Substitutions in a minibinder against a bacterial PIN domain protein

The binder covers a surface of this PIN domain-containing protein where an exposed stretch of strand runs beside several helices. Hydrophobic and aromatic side chains lie along that stretch, with mostly acidic ones around them. The binding outcomes below rest on predicted structures, so both the structures and the verdicts are computed rather than measured.

The target sequence is: MRLVLDANEYIFGLGFFKKQSCESLLKFLIDNFPLHSVYICRTIMEEVRANLPLKEFHSFFKFIKIIATIDEDFLIPFELGAKYEIKGLKEADALIAAYTEWVGADVLVTENRHFLNRYRGLPFKVLTAEECLKLI

The starting design, an 82-residue minibinder, is: MEVLSERRDSRGRRIFTVRLDAARVTITIEYDPDRRRSKISAPPGSPIRVRSRDGGRSQIVEIPSADDVRAVRDFLRRVRRQ

A model of the two together, with the target as the first chain:
């Protein structure tokens, strides 16, 4: 599967305050590499940097270098950015949804309940780490 | 997309001039291998929208044509692998 992980998946998977489901998802992805394709952009990496202590961020960087396709910039078609802005999301959520669709991901993994509840009919599934583990 | 030129600056950054086919615009792409960071610049008045974020550490770049977006994305992925 093609996956995009919200920054919180990495923060709760690798940070001081862990969530077991996020930790289990990250472990599953590296243990089963290259079975699943993970996509990450600079914008997500910068959010992780702002929310992890230095040691944990270093571990994060090693992790994504192994398992992820890293995009340097948030490059999208204009119409895709407009699509998600019209849906009334906060700018950050709209951008990650547009990126997720743009890379052709099957799943966006997030713990954000507002994200999970606001979008129906998307070309990708929106799942928690726990739900994603049941699928993959 | 056509890569028109490539040069290195004194800091070791790779500076590309590229022509986008559908947009018919020439843009500059700078890649800093030390920071693993790109910077895209478009001429004033072009249909390319570039916004800086995270204190200039990242960008959001919107290009009118999906074909041009794919070309730039694939180019940047190749540059990063080198």
């Amino acid at each position: 599967m093609r996956l995009v992980l919200d920054a919180n998946e990495y923060i709760f998977g690798l940070g001081f305050f862990k969530k077991q489901s996020c930790e289990s998802l990250l472990k599953f992805l590296i243990d089963n590499f290259p079975l699943h394709s993970v996509y990450i952009c600079r914008t997500i990496m910068e959010e992780v940097r702002a929310n992890l202590p230095l040691k944990e961020f270093h571990s994060f960087f090693k992790f994504i270098k192994i398992i992820a396709t890293i995009d340097e910039d948030f490059l999208i078609p204009f119409e895709l950015g407009a699509k998600y802005e019209i849906k009334g999301l906060k700018e950050a959520d709209a951008l990650i949804a547009a990126y997720t669709e743009w890379v052709g991901a099957d799943v966006l993994v997030t713990e954000n309940r507002h994200f999970l509840n606001r979008y129906r009919g998307l070309p990708f599934k929106v799942l928690t780490a726990e739900e994603c583990l049941k699928l993959i | 997309m056509e890569v028109l030129s490539e040069r290195r600056d004194s800091r070791g950054r790779r500076i590309f001039t590229v022509r986008l086919d559908a947009a018919r615009v020439t843009i500059t792409i700078e890649y800093d291998p030390d920071r693993r960071r790109s910077k895209i610049s478009a001429p004033p008045g072009s249909p390319i929208r570039v916004r800086s974020r995270d204190g200039g550490r990242s960008q959001i770049v919107e290009i009118p044509s999906a074909d041009d977006v794919r070309a730039v994305r694939d180019f940047l992925r190749r540059v990063r692998r080198q």

In the starting model, the binder's sixth strand pairs with the target's backbone at Phe74, Ile76 and Phe78. The binder's helix rests on the target's Leu75 and Trp102, and binder arginines reach the target's Glu46, Asp71, Glu72 and Glu91. Each mutant is made from, and compared with, the best design so far.

1. Would R57F+Q59A help or hurt the interaction with the target? Prediction: Hurt, badly. The binder's loop residue Arg57 forms a salt bridge with the target's Glu46, despite lying near the target's Arg49, while Gln59 only grazes the target's Phe74. The mutant has no reliable docked model. Losing the salt bridge is a plausible cause, though the two substitutions are not separated.

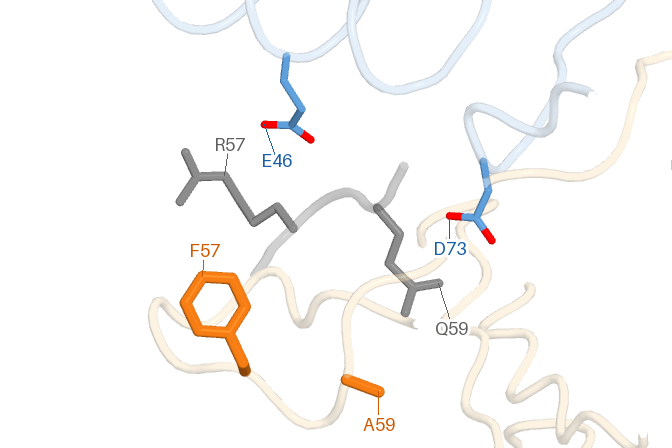
R57F+Q59A laid onto the earlier design's pose near the target's Glu46 and Asp73, with old side chains gray, new ones orange and target residues blue. Dashes in these pictures mark polar contacts in a single prediction; the text goes by what most predictions agree on, which may be fewer bonds.

2. Is the R36D+Q59F mutant a poorer binder than the best design so far? Prediction: No, an equivalent binder. In the binder's fourth strand, Asp36 keeps the backbone hydrogen bond to the target's Arg42 and adds contacts with its Phe61 and Lys65, the latter a salt bridge. Binder Phe59 rests on the target's Phe74. However, binder Ile60 leaves that ring and Arg51 loses the target's Glu91, so gains and losses may cancel. The starting design stays.

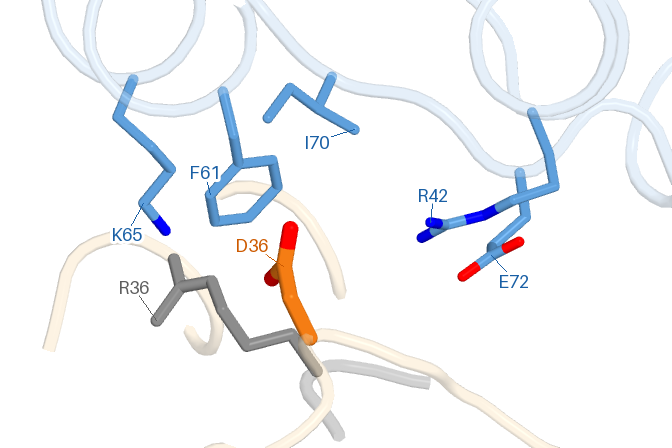
R36D with the target's Arg42, Phe61, Lys65, Ile70 and Glu72.

3. Would V61I+P64R+R80K change how the binder holds the target? Prediction: Yes, it binds more strongly. Binder Val61 paired with the target's strand and touched its Leu75; Ile61 instead lies against the target's Phe74. In the following binder loop, Arg64 forms a salt bridge with the target's Glu79, which proline only brushed. Helix residue Lys80 trades the target's Glu72 for a hydrogen bond to its Ile70 backbone. Binder Arg36 also settles against the target's Phe61 and Lys65. No single substitution can be credited, and all three are carried forward.

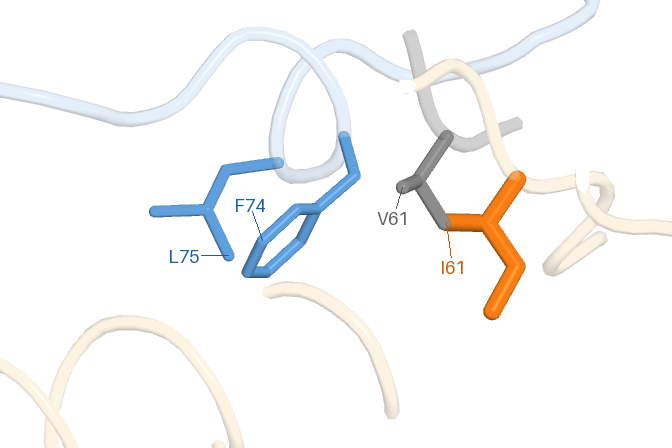
V61I beside the target's Phe74 and Leu75.

4. What is the verdict on S58L: a help, a hindrance, or neither for binding? Prediction: A hindrance. Ser58, in the binder's sixth strand, hydrogen-bonds to the target's Asp73. Leucine cannot do this and leans on the target's Arg42 instead, while binder Arg53 loses its bonds to the target's Thr43 and Asp73. In this pose, the added packing apparently fails to repay the lost polar contacts.

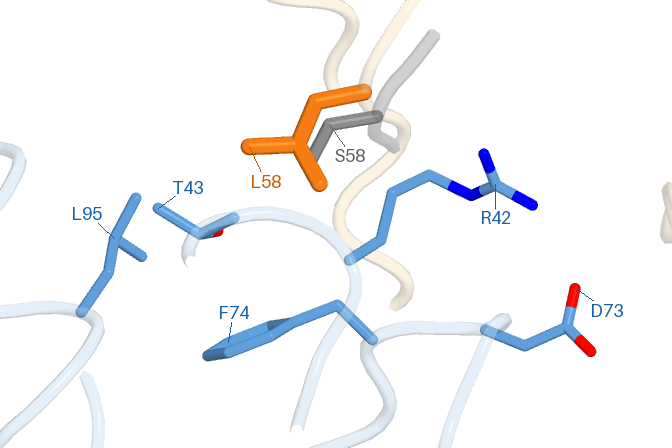
S58L among the target's Arg42, Thr43, Asp73, Phe74 and Leu95.

5. Which better describes the R36G mutant, a stronger binder or a weaker one? Prediction: A much weaker one. Glycine keeps the backbone hydrogen bond to the target's Arg42 but gives up the packing against its Phe61 and Lys65. Binder Arg53 also loses the target's Glu91. Since aspartate was tolerated here in mutant 2, the problem may be the missing side chain and a floppier strand more than the missing positive charge.

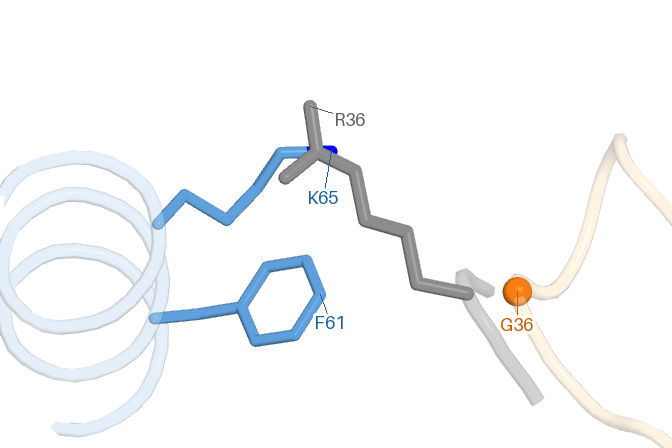
R36G near the target's Phe61 and Lys65.

6. Does S58K+E62V+V72F improve, impair or maintain binding? Prediction: Likely impairs it, severely. The binder's Ser58 bonds to the target's Asp73, Glu62 lies on its Phe78, and helix residue Val72 touches its Leu75. The mutant cannot be placed with confidence. Phenylalanine may crowd the helix contact, or lysine may sit poorly near the target's Arg42, but neither is tested alone.

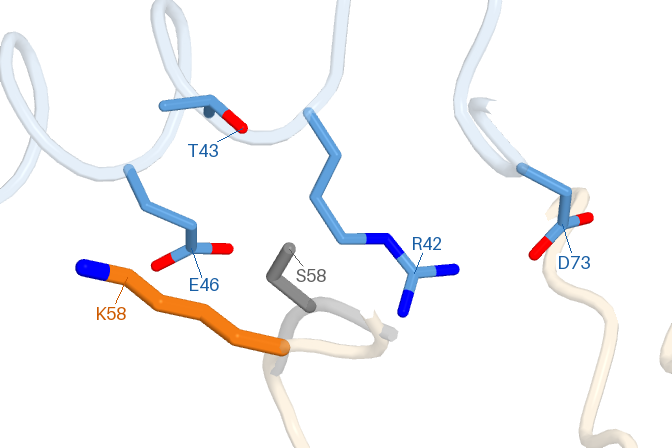
S58K with the target's Arg42, Thr43, Glu46 and Asp73.

7. Would S38V+I60Y help or hurt the interaction? Prediction: Hurt. The binder shifts, and position 38 in its fourth strand moves from the target's Glu72 and Phe74 to Asp73, where valine packs and makes a backbone hydrogen bond. Binder Tyr60 keeps isoleucine's contact with the target's Leu95 and adds Phe74. Binder Arg36 leaves the target's Phe61 and Lys65 for Glu72, and Arg37 loses its Glu46 bridge. This mixed exchange does not clearly explain the decline.

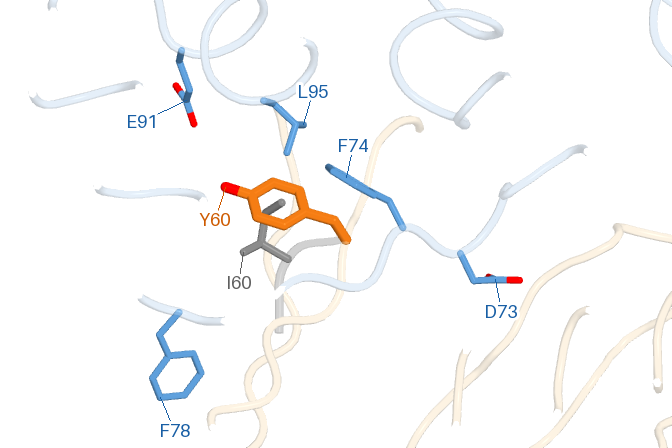
I60Y among the target's Asp73, Phe74, Phe78, Glu91 and Leu95.

8. Is R53Y+R70F+R73V a poorer binder than the best design so far? Prediction: Yes, a far poorer one. Arg53, in the binder's fifth strand, bridges the target's Asp73 and Glu91, hydrogen-bonds to its Thr43 and lies along its Leu95. In the binder's helix, Arg73 touches the target's Leu75 and Trp102, while Arg70 has no stable contact. No convincing complex emerges, perhaps because three positive charges are removed opposite a largely acidic surface.

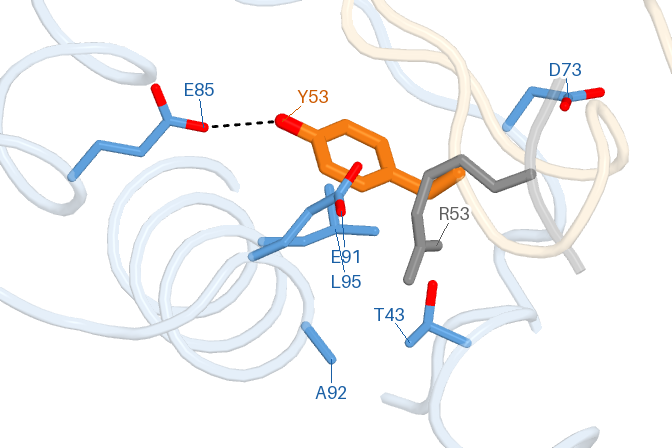
R53Y with the target's Thr43, Asp73, Glu91 and Leu95.

9. Would R37Y+I40Q make any difference to binding? Prediction: Yes, it binds much more weakly. Both sit in the binder's fourth strand, where Arg37 bridges the target's Glu46 beside its Arg42, and Ile40 covers its Phe74. The mutant's placement is uncertain. Tyrosine cannot form the salt bridge and glutamine is a more polar partner for an aromatic ring, so either could contribute.

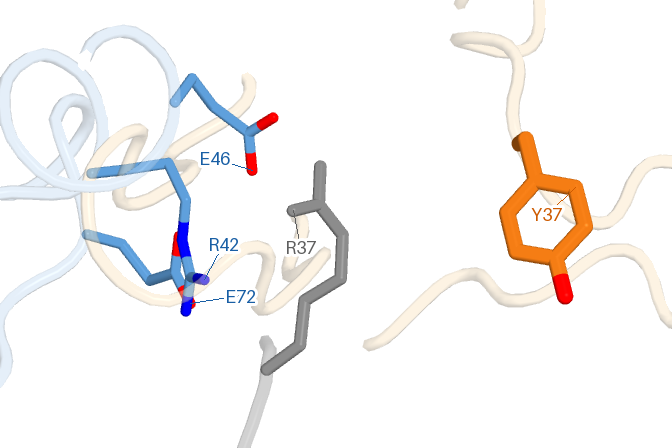
R37Y laid onto the earlier design's pose near the target's Arg42, Glu46 and Glu72.

10. Is R53Q+E62L+R77E a help, a hindrance, or neither? Prediction: A major hindrance. Glutamine cannot reproduce binder Arg53's bridges to the target's Asp73 and Glu91, and Glu77 puts a negative charge where the binder's helix bridged the target's Asp71. Leu62 alters the residue lying on the target's Phe78. With no dependable model of the complex, poorer charge matching is only a likely explanation.

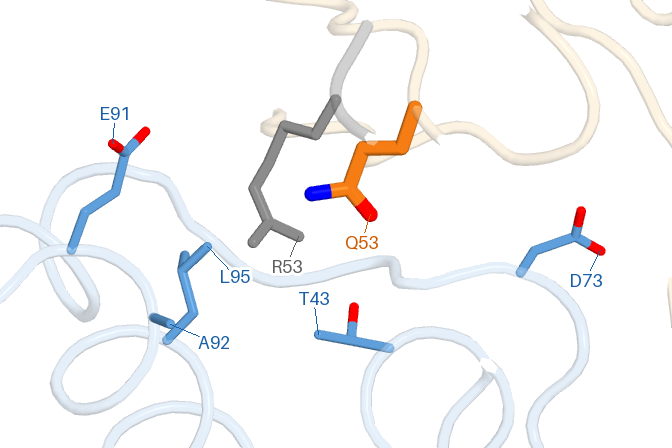
R53Q near the target's Thr43, Asp73, Glu91 and Leu95.

11. Is the S38V+Q59Y+R64P mutant a stronger binder or a weaker one? Prediction: A far weaker one. The binder's Ser38 touches the target's Glu72 and Phe74, Gln59 pairs backbone to backbone with that Phe74, and Arg64 bridges the target's Glu79. The mutant finds no clear docking position. Restoring proline removes a salt bridge, and the two larger side chains might crowd the target's Phe74, but their shares are unknown.

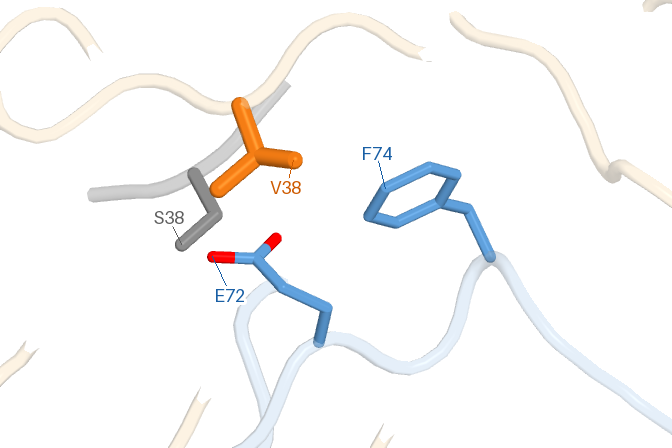
S38V beside the target's Glu72 and Phe74.

12. Does S38V+R53P+V69A improve, impair or maintain binding? Prediction: Likely impairs it. The binder shifts as in mutant 7, with Val38 on the target's Asp73. Binder Pro53 retains only packing against the target's Glu91, without arginine's salt bridges or hydrogen bond. In the binder's helix, the smaller Ala69 touches the target's Pro77 and Trp102 but no longer its Leu75. Both losses could matter.

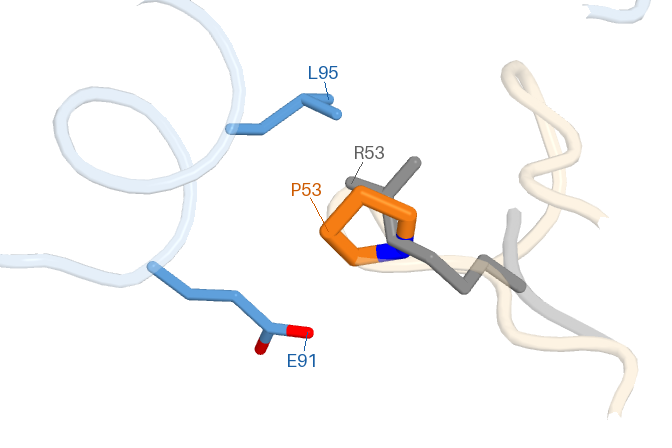
R53P near the target's Glu91 and Leu95, with the old binder laid onto the new pose.

13. Would V72I help or hurt the interaction? Prediction: Hurt. This binder helix residue touches the target's Leu75 either way. Elsewhere, binder Arg53 loses its bridge to the target's Asp73, and Arg64 loses its bridge to the target's Glu79. The extra methyl group may nudge a snug interface out of alignment, though the local contact alone does not explain the result.

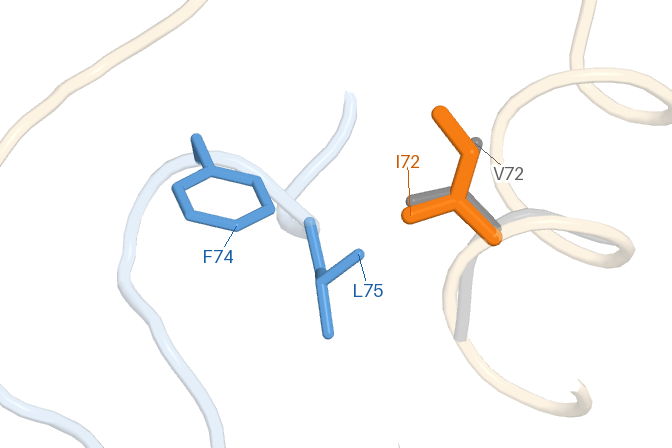
V72I next to the target's Phe74 and Leu75.

14. Is R53E+I60A a poorer binder than the best design so far? Prediction: Yes, much poorer. The binder moves, neither new residue keeps a lasting contact, and binder Arg51 loses the target's Glu91. Glutamate is probably repelled by the target's Asp73 and Glu91, which arginine bridged, while alanine appears too short to replace Ile60 against the target's Leu95.

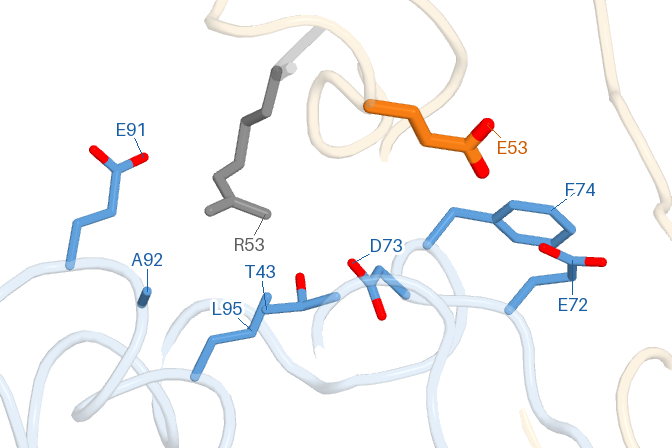
R53E with the target's Thr43, Asp73, Glu91 and Leu95.

15. Would S38A+R53P+L76I leave the binder binding any differently? Prediction: Yes, far more weakly. Binder Ser38 and helix residue Leu76 both touch the target's Phe74, and both are reshaped. Proline again removes Arg53's polar contacts and is poorly suited to a strand. No trustworthy pose results. Since mutant 12 still docks with Pro53, the accompanying substitutions probably matter too.

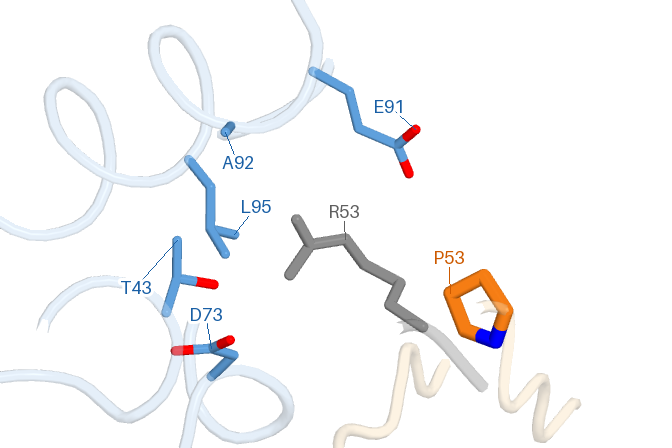
R53P among the target's Thr43, Asp73, Glu91 and Leu95.

16. What is the verdict on R37L+E62I: help, hindrance, or neither? Prediction: A serious hindrance. Leucine removes the bridge from binder Arg37 to the target's Glu46, and isoleucine replaces binder Glu62 against the target's Phe78. The complex is not confidently modelled. As in mutants 6 and 10, a hydrophobic residue at position 62 brings no evident benefit, though it always comes with other changes.

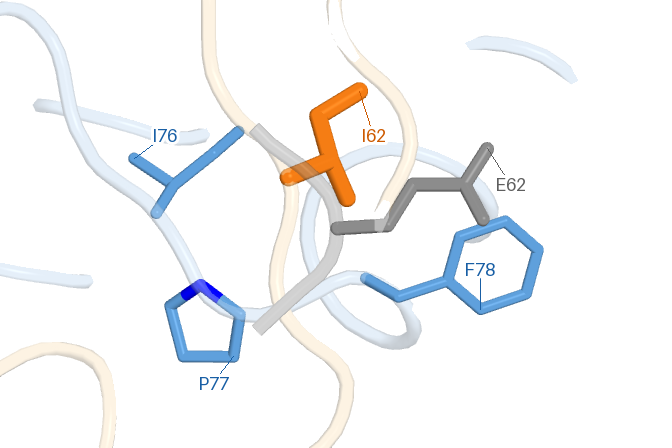
E62I beside the target's Ile76, Pro77 and Phe78.

17. Which better describes S38T+I48V, a stronger binder or a weaker one? Prediction: A stronger binder. The pose shifts, and binder Thr38 hydrogen-bonds to the target's Asp73, leaving serine's contacts with Glu72 and Phe74. In the binder's fifth strand, Val48 just brushes the target's Phe78, where isoleucine had no steady contact. Binder Arg49 now lies on that ring, and Arg36 bridges the target's Glu72. Val38 accompanied similar shifts, so threonine's hydroxyl may make the difference, but no mutant isolates it. Both substitutions are kept.

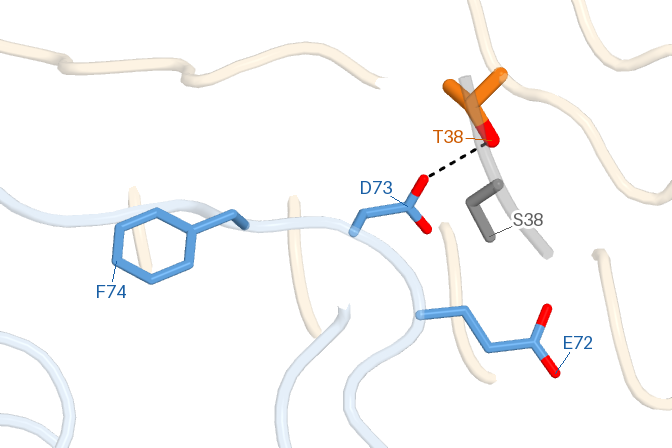
S38T with the target's Glu72, Asp73 and Phe74.

18. Does S58L, made on this updated design, improve, impair or maintain binding? Prediction: Likely improves it. Binder Ser58 now merely touches the target's Arg42, so unlike in mutant 4, it has no hydrogen bond to Asp73 to lose. Leucine packs against the target's Arg42 and Thr43, and binder Arg57 gains a backbone hydrogen bond to that Arg42. The same substitution seems to pay off once the pose frees serine from its polar role. Leu58 is carried forward.

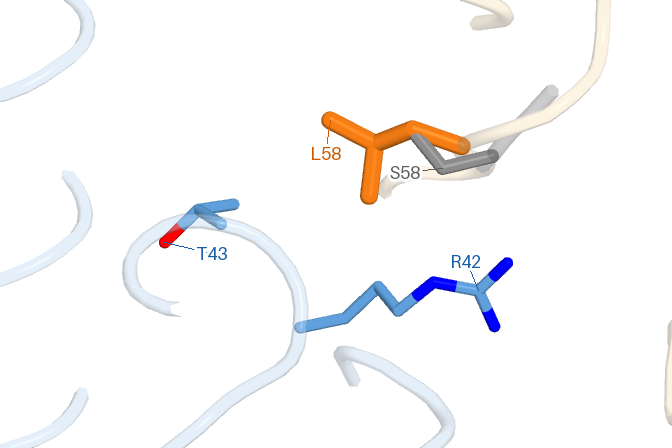
S58L against the target's Arg42 and Thr43.

19. Would R49E+I61L+V69S help or hurt the interaction? Prediction: Hurt, greatly. The binder's Arg49 lies on the target's Phe78, Ile61 pairs with its Phe74 and Ile76, and Val69 nestles among its Leu75, Ile76, Pro77 and Trp102. The mutant has no credible docked structure. Serine probably suits that hydrophobic patch poorly, and leucine favors strands less than isoleucine does, but the charge reversal could also contribute.

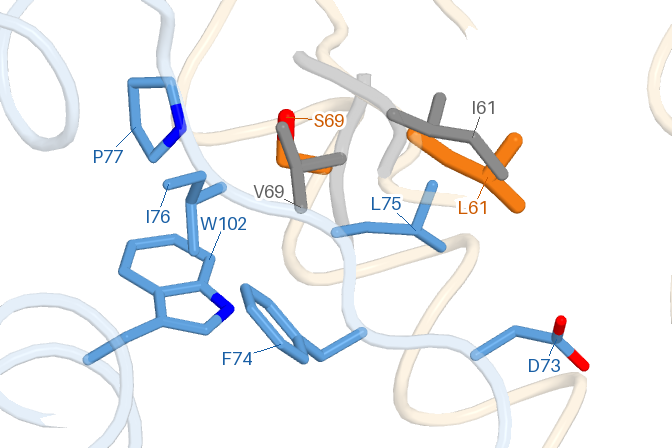
V69S and I61L near the target's Phe74, Leu75, Ile76, Pro77 and Trp102.

The best design overall is mutant 18, which carries S38T+I48V+S58L+V61I+P64R+R80K. It is predicted to bind far better than the starting design, with a confidently modelled interface.

Its sequence is: MEVLSERRDSRGRRIFTVRLDAARVTITIEYDPDRRRTKISAPPGSPVRVRSRDGGRLQIIEIRSADDVRAVRDFLRRVKRQ

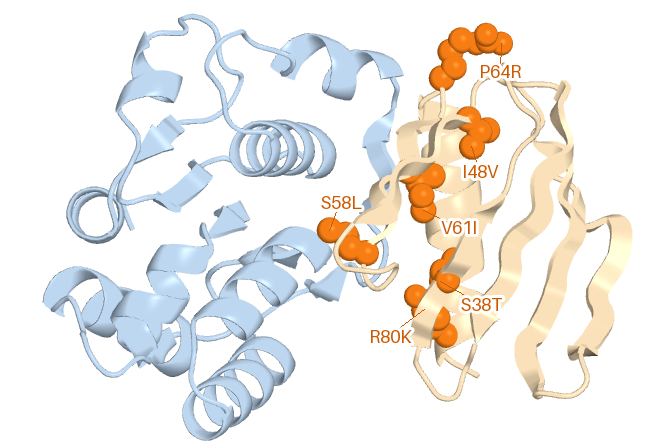
The final complex, with the target pale blue, the binder pale orange and side chains that differ from the start as orange spheres.

What does this target want from a binder? The predictions favor a paired strand backed by hydrophobic packing. Binder Ile61 and Ile63 hydrogen-bond to the target's backbone at Phe74, Ile76 and Phe78, while Ile60 covers its Phe74 and Leu95. Compact valines at binder positions 69 and 72 suit the patch around the target's Leu75 and Trp102, and the long side chains of binder Arg49, Glu62 and Arg64 lie against its Phe78.

Around that core, the predictions favor positive charge: binder Arg51 and Arg53 for the target's Glu91, Arg57 for its Glu46, Arg77 for its Asp71, and Arg36 and Lys80 for its Glu72. They also favor a small hydrogen-bond donor at binder position 38 facing the target's Asp73, and leucine at position 58 once the pose leaves serine there without a hydrogen bond.

The models argue against glycine at binder position 36 and against enlarging Val72. More tentatively, because these changes never come alone, they argue against replacing binder Arg37, Arg53, Arg57 or Glu62, shrinking Ile60 or Val69, and pointing acidic side chains at the target's own acids.